Review of a minibinder against a Paramecium autophagy-related protein

The target was an autophagy-related protein from Paramecium, or possibly one domain of it.

Target sequence: MCDNLKISDNFIEKYPDRVPILLQISVRSRLQFQDGTKIKKYLMSKSDHFYHFLQIIRETLHIQQQESLYLFINNSGLVKAESQVDEVYNKFKSPDGFLRIQLTEYPSFGQ

Starting binder sequence: MLSDEEVKRRFRKRFRKKFGGKIEILDMIIHRLGENEYIVDVRVREDGKEKKKLFEFIDDKVQEIPILPRQ

Co-folded model of the target and the binder:
Amino acid sequence: MCDNLKISDNFIEKYPDRVPILLQISVRSRLQFQDGTKIKKYLMSKSDHFYHFLQIIRETLHIQQQESLYLFINNSGLVKAESQVDEVYNKFKSPDGFLRIQLTEYPSFGQ
Amino acid sequence: MLSDEEVKRRFRKRFRKKFGGKIEILDMIIHRLGENEYIVDVRVREDGKEKKKLFEFIDDKVQEIPILPRQ
């Protein structure tokens, strides 16, 4: 009964075309979800691209198109909007099975 | 460690409190992530329609995990 630290194979079998994403709004960001939190989990299609994810986030957080918004993978760099979800997930997923992405309105100037 | 049945009972209690009976749970499957940390796969009836929804259930708190539409 102790596979508690990972998304199970049973879950994967139920959602074979999807990947789980944990979105963390940066602690330095003024943004937050409607409930005041900074963490939200999503289930996203493998065949999708991050420009669609960004559009959904803008709608959720009420962010206009001209305002800058960036996705980062911790210490690995910027996630390009045209990147395919499956490719990024397979390369950078965490041991618990989530792809952990940081959201900020500020660009990074380095590592 | 809580049994699946006890987790389901706790989840139903918190779910009912949050959604007030507007959404009827028809079936659920518990996916364990850690101590007091679960993903709950639910089949619900909402507005007369059956739907699949996904929730996290962490420390007795219910929050939906949106399944984003396909492009």

All structures and all effects on binding came from computed models of the complex, with nothing measured experimentally.

The first design swapped I to M at binder position 67, a loop residue that rested against target Y15, R18 and L43. The swap was predicted to diminish binding, so the starting sequence remained the working design. The variant could not be placed reliably on the target; flexible methionine may fill this site less well than branched isoleucine.

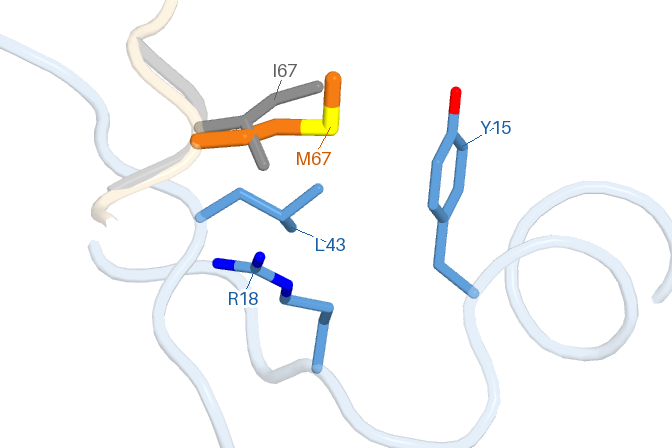
I to M at position 67, with the old side chain gray, the new one orange, and target Y15, R18 and L43 blue. Each close-up shows one of several predicted models, with close polar atoms joined by dashes; only those that persist from model to model count as bonds in the text.

In the same loop, I to E at position 65 replaced a side chain lying against target K41 and Y42. The modelled interaction got weaker, and no dependable binding geometry emerged. Despite the nearby lysine, this spot probably rewards nonpolar contact more than negative charge.

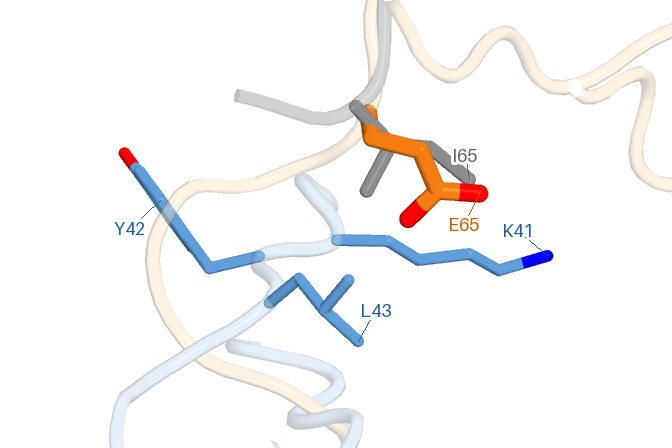
I to E at position 65, overlaid on the earlier pose, with target K41, Y42 and L43.

The swap of P to L at position 69 altered a loop residue that only grazed target D48, H52 and I56. This design was far inferior by the score, and its placement was uncertain. With so little direct contact, proline may have served mainly to restrain the backbone.

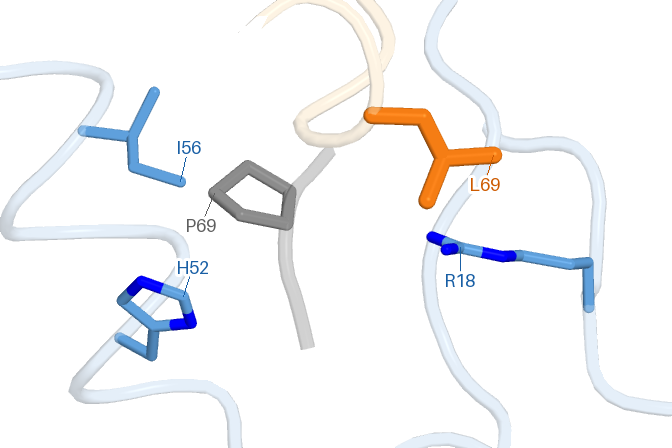
P to L at position 69, overlaid on the earlier pose, with target R18, H52 and I56.

On the binder's third strand, E to H at position 56 changed a residue that leaned on target K41 and formed a salt bridge with it. Predicted binding diminished. No trustworthy complex resulted, but a mostly neutral histidine would be expected to lose that charge pairing.

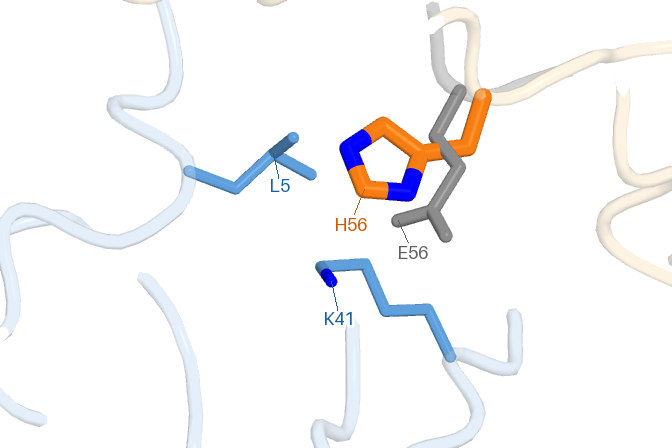
E to H at position 56, beside target L5 and K41.

Next came R to K at position 32, in a binder loop where arginine brushed target N4. The modelled interaction was essentially unchanged, and the starting sequence stayed in place. Lysine made no consistent target contact, suggesting that neither basic side chain contributed much here.

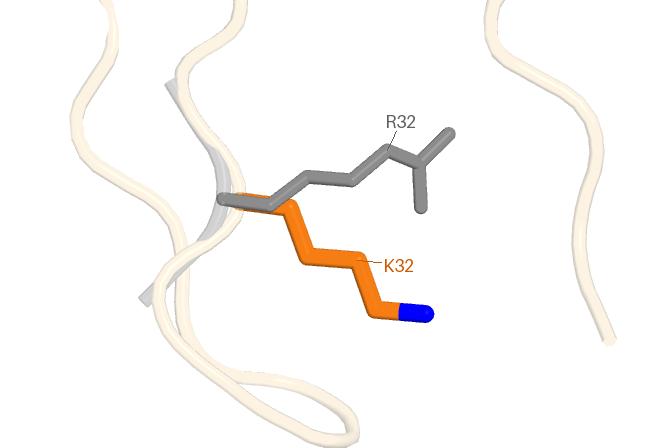
R to K at position 32, with the old binder overlaid on the new pose and no target residue near enough to draw.

One design paired F to Y at position 19 with H to F at position 31. Binder F19, in the helix, had no lasting target contact, while H31, on the first strand, skimmed target S8 and N10. The pair was predicted to boost binding greatly, and both swaps entered the working design. Binder F31 settled against target N10 and F11, while binder Y19 remained unengaged. Elsewhere, binder K52 came near the like-charged target K14, and binder I67 lost contact with target Y15. Aromatic packing at position 31 is a plausible reason for the gain, although the swaps were not tested separately.

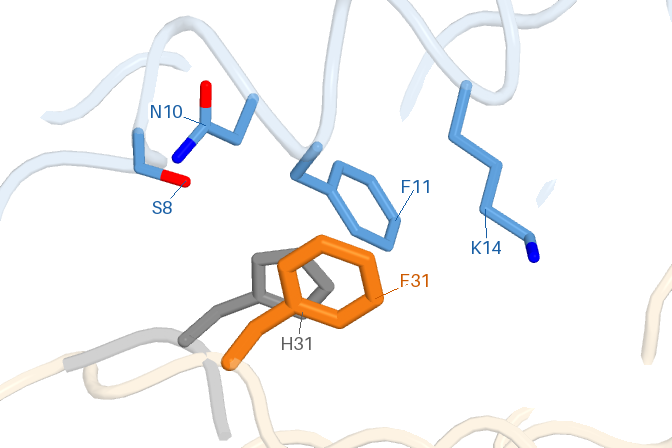
H to F at position 31, with target S8, N10, F11 and K14.

Four swaps came together: D to I at position 41, E to N at position 56, E to A at position 64 and R to K at position 70. Binder D41, on the second strand, had a salt bridge to target K14 and a hydrogen bond to target Y15. Binder E56 and R70 paired with target K41 and D17 respectively, and binder E64 lightly touched target K40 and K41. The modelled interaction became much weaker, with no reliable placement. Removing three acidic groups facing target lysines probably hurt, but no single swap could be blamed.

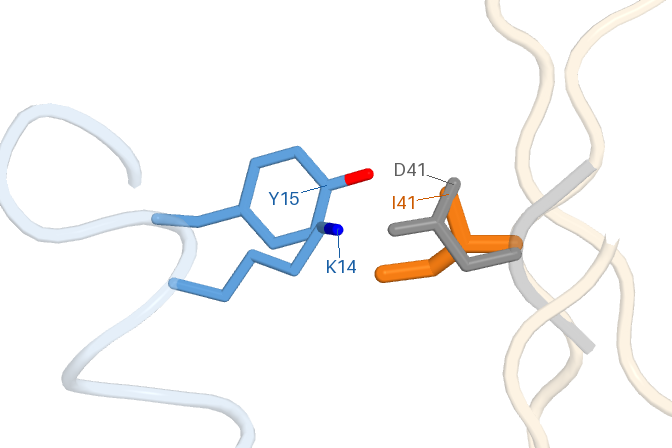
D to I at position 41, overlaid on the earlier pose, with target K14 and Y15.

Another design combined F to Y at position 31, which lay against target N10 and F11, with E to K at position 37, a loop residue resting on target L5. By the score it was far inferior, and its binding geometry was unresolved. Either a hydroxyl in a tight packing site or the charge reversal could have been responsible.

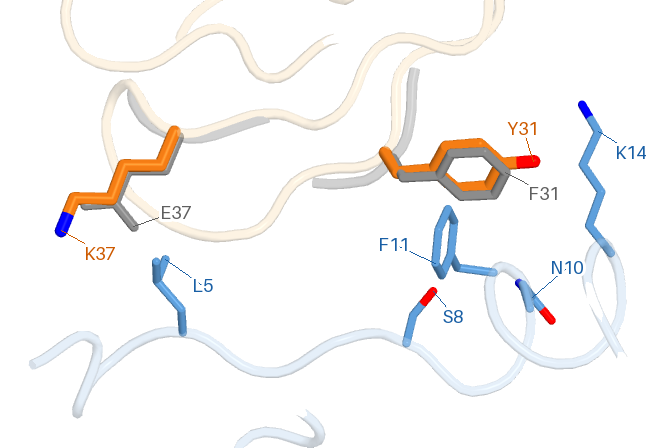
F to Y at position 31 and E to K at position 37, with target L5, S8, N10, F11 and K14.

K to R at position 52 was tried with R to P at position 70. Binder K52 sat near target K14, while binder R70 formed a salt bridge with target D17 close to target R18. Predicted binding diminished sharply. Binder R52 kept the like-charge pairing, binder P70 merely grazed target R18, and binder L54 gained contact with target L43. The lost salt bridge or proline's backbone constraint may explain the drop, though the bulkier R52 could also have contributed.

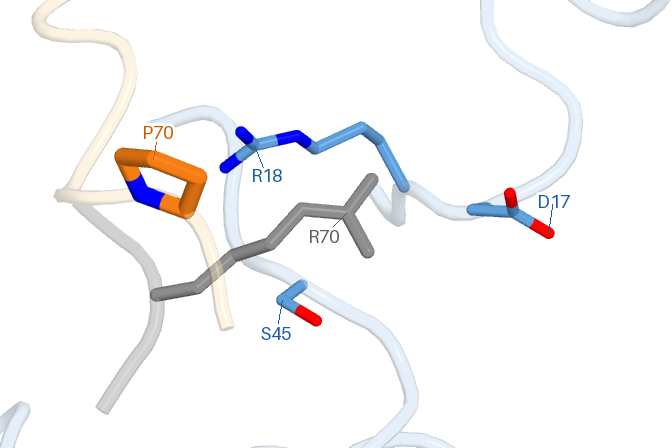
R to P at position 70, with target D17, R18 and S45.

The following design swapped L to P at position 33, K to Q at position 52, L to V at position 54 and I to V at position 58. Binder L33 had rested on target I7. Along the binder's third strand, K52 was near target K14, L54 lay against target F11 and Y15, and I58 brushed target K41. The modelled interaction got stronger, and all four swaps joined the working design.

Binder P33 now met target K6, and binder V54 reached target L43 as well as F11 and Y15. Binder Q52 grazed target K14 and Y15, and binder V58 grazed target L5. Binder I39 and E56 both gained packing against target L5, the latter also against target K41. Relief of charge repulsion and a closer fit of the sheet are both plausible, but their shares could not be separated.

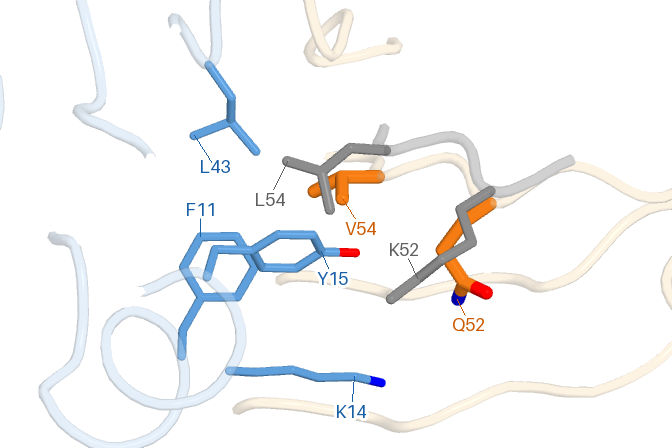
L to V at position 54 and K to Q at position 52, with target F11, K14, Y15 and L43.

D to Y at position 41 was then combined with K to E at position 61. Binder D41 lay against target K14 and Y15, holding its salt bridge and hydrogen bond, whereas binder K61 had no persistent contact. The result was inferior by the score. Binder Y41 spread across target N10, F11, K14 and Y15 and hydrogen-bonded to N10, while binder E61 stayed unengaged. Among other shifts, binder F31 lost target F11. The added aromatic surface probably failed to repay the lost salt bridge and disturbed packing, though position 61 was not tested alone.

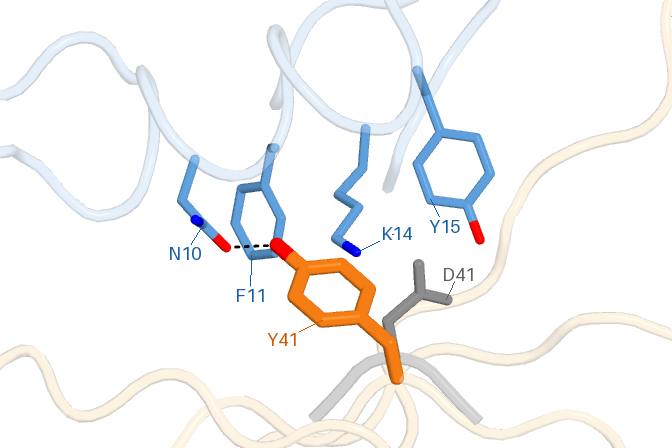
D to Y at position 41, with target N10, F11, K14 and Y15.

A single swap, V to L at position 54, restored leucine where valine had contacted target F11, Y15 and L43. It was predicted to diminish binding greatly. Leucine kept only target F11, while binder I39 lost that same residue and binder E56 lost target L5. In this background, the longer side chain seemingly kept the sheet from seating closely.

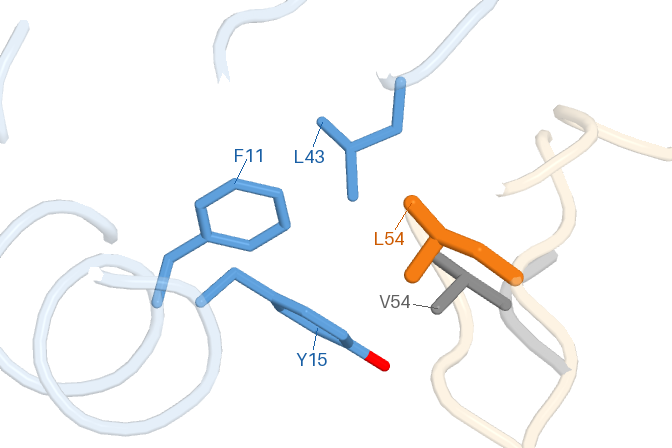
V to L at position 54, with target F11, Y15 and L43.

The same V to L at position 54 was also paired with F to M at position 31, whose ring had rested on target N10 and F11. The modelled interaction was far weaker than the working design's. Binder M31 retained only target F11 and binder L54 only target L43. Binder I39 and E56 suffered the same losses as before, although binder Q71 gained a hydrogen bond to target Y51. Since leucine alone was so costly, methionine's effect remained unclear.

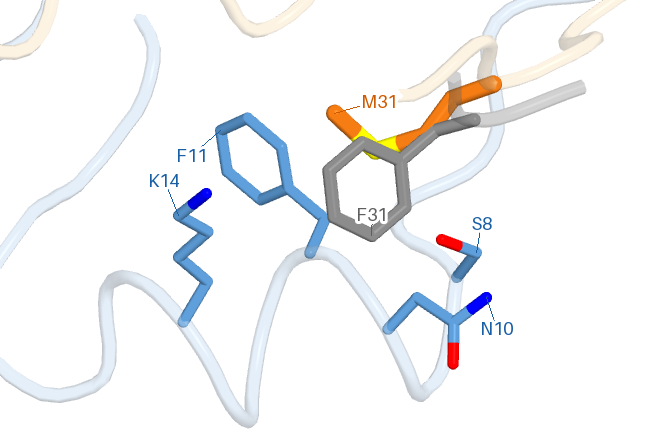
F to M at position 31, with target S8, N10, F11 and K14.

On its own, F to A at position 31 replaced the ring that lay against target N10 and F11 with a methyl group. This proved far inferior by the score. Alanine scarcely reached target N10, and binder I39 and E56 both lost target L5. The ring therefore appeared to support neighbouring contacts as well as making its own.

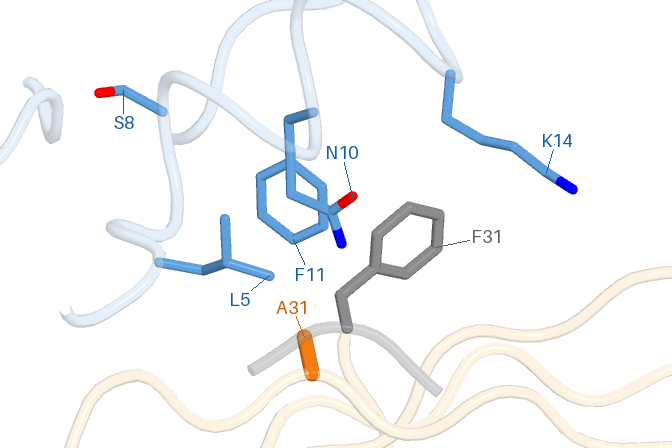
F to A at position 31, with target L5, S8, N10, F11 and K14.

With P to Y at position 69, the swap fell on a loop residue that by now rested against target I56. Predicted binding diminished steeply. Tyrosine only skimmed target R18 and H52. Contacts also shifted farther away, with binder V54 and I67 losing target Y15 as binder Q52 gained it. Together with the leucine result, this suggested that proline held the tail in a useful shape.

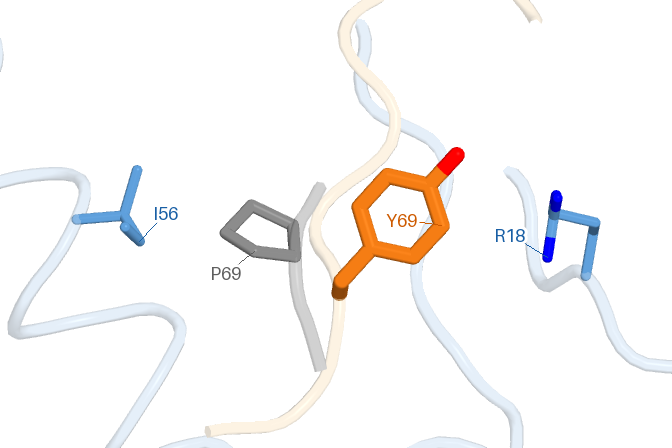
P to Y at position 69, with target R18 and I56.

A further design joined D to E at position 41, the partner of target K14 and Y15, with L to R at position 68. Binder L68 had nestled among target Y42, F53 and I56, with backbone hydrogen bonds to target R18 and L43. The modelled interaction got much weaker, and no convincing complex formed. A charged arginine would be expected to suit that hydrophobic pocket poorly, although the longer acid at position 41 may have added to the loss.

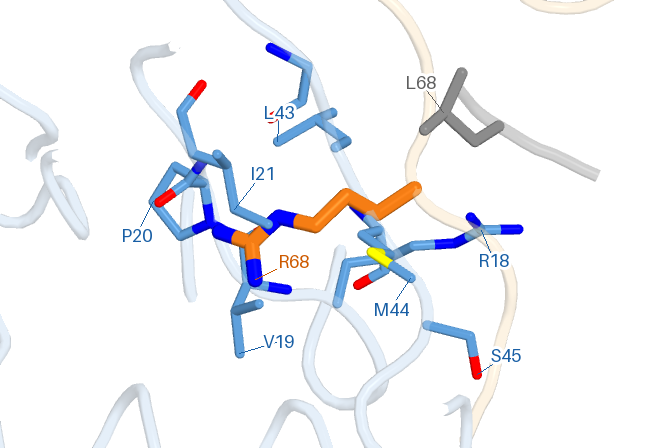
L to R at position 68, overlaid on the earlier pose, with target residues including R18, Y42, L43 and M44.

E to Q at position 37 changed a loop residue that only lightly touched target N4, L5 and K6. This swap was predicted to boost binding and was carried into the working design. Glutamine hydrogen-bonded to the backbone of target N4 and K6 and to the N4 side chain, and lay against target L5. Binder E56 lost its packing against target K41 but kept the salt bridge. The amide probably helped because, unlike a carboxylate, it can donate hydrogen bonds as well as accept them.

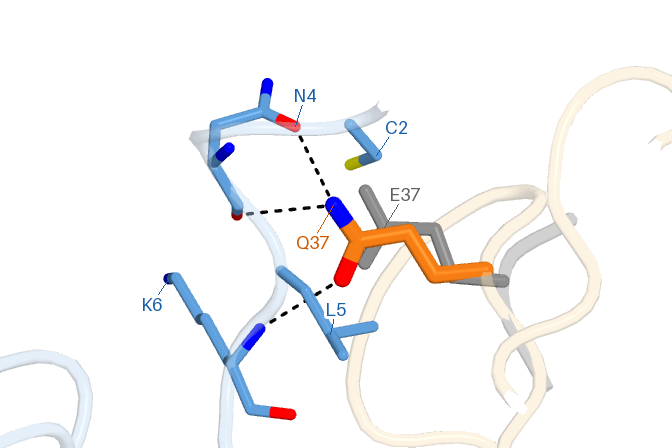
E to Q at position 37, with target C2, N4, L5 and K6.

That design was the best overall and far superior to the start by the score, with a confidently predicted interface. It carried Y19, F31, P33, Q37, Q52, V54 and V58 as its changed residues.

Final binder sequence: MLSDEEVKRRFRKRFRKKYGGKIEILDMIIFRPGENQYIVDVRVREDGKEKQKVFEFVDDKVQEIPILPRQ

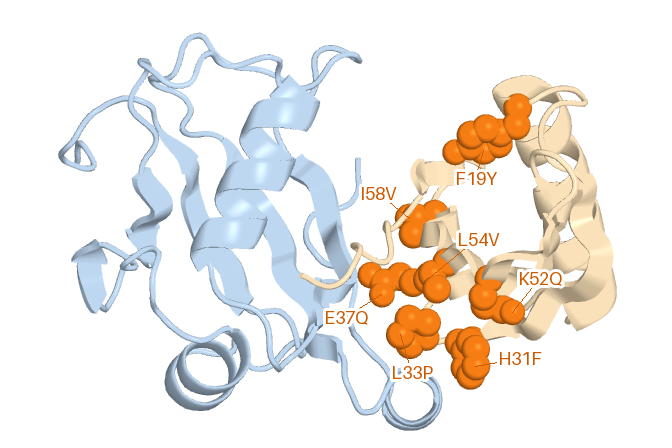
The whole final complex, with the target pale blue, the binder pale orange and side chains that differ from the start as orange spheres.

Taken together, the predictions favored a binder that held this target with both its tail and its sheet. In the tail, binder P66 and L68 made backbone hydrogen bonds with target L43, and the L68 side chain sat among target Y42, M44, F53 and I56. The models preferred isoleucine at binder positions 65 and 67 and proline at 69. Binder R70 was replaced only alongside other swaps, and it ended up hydrogen-bonded to target S45, so the need for its earlier salt bridge remained uncertain.

On the sheet, the predictions favored phenylalanine at binder position 31 and a compact valine at 54, which joined binder I39 around target F11. They also favored acidic binder residues, D41 and E56, opposite target K14 and K41 respectively, and a neutral amide at loop position 37 beside the target's N-terminal backbone. An uncharged residue at binder position 52 may have helped, but was never isolated. The clearest things to avoid, by these models, were losing the ring at 31, enlarging 54, removing the acid at 56, putting an acid at 65 and replacing the proline at 69 with a bulky residue.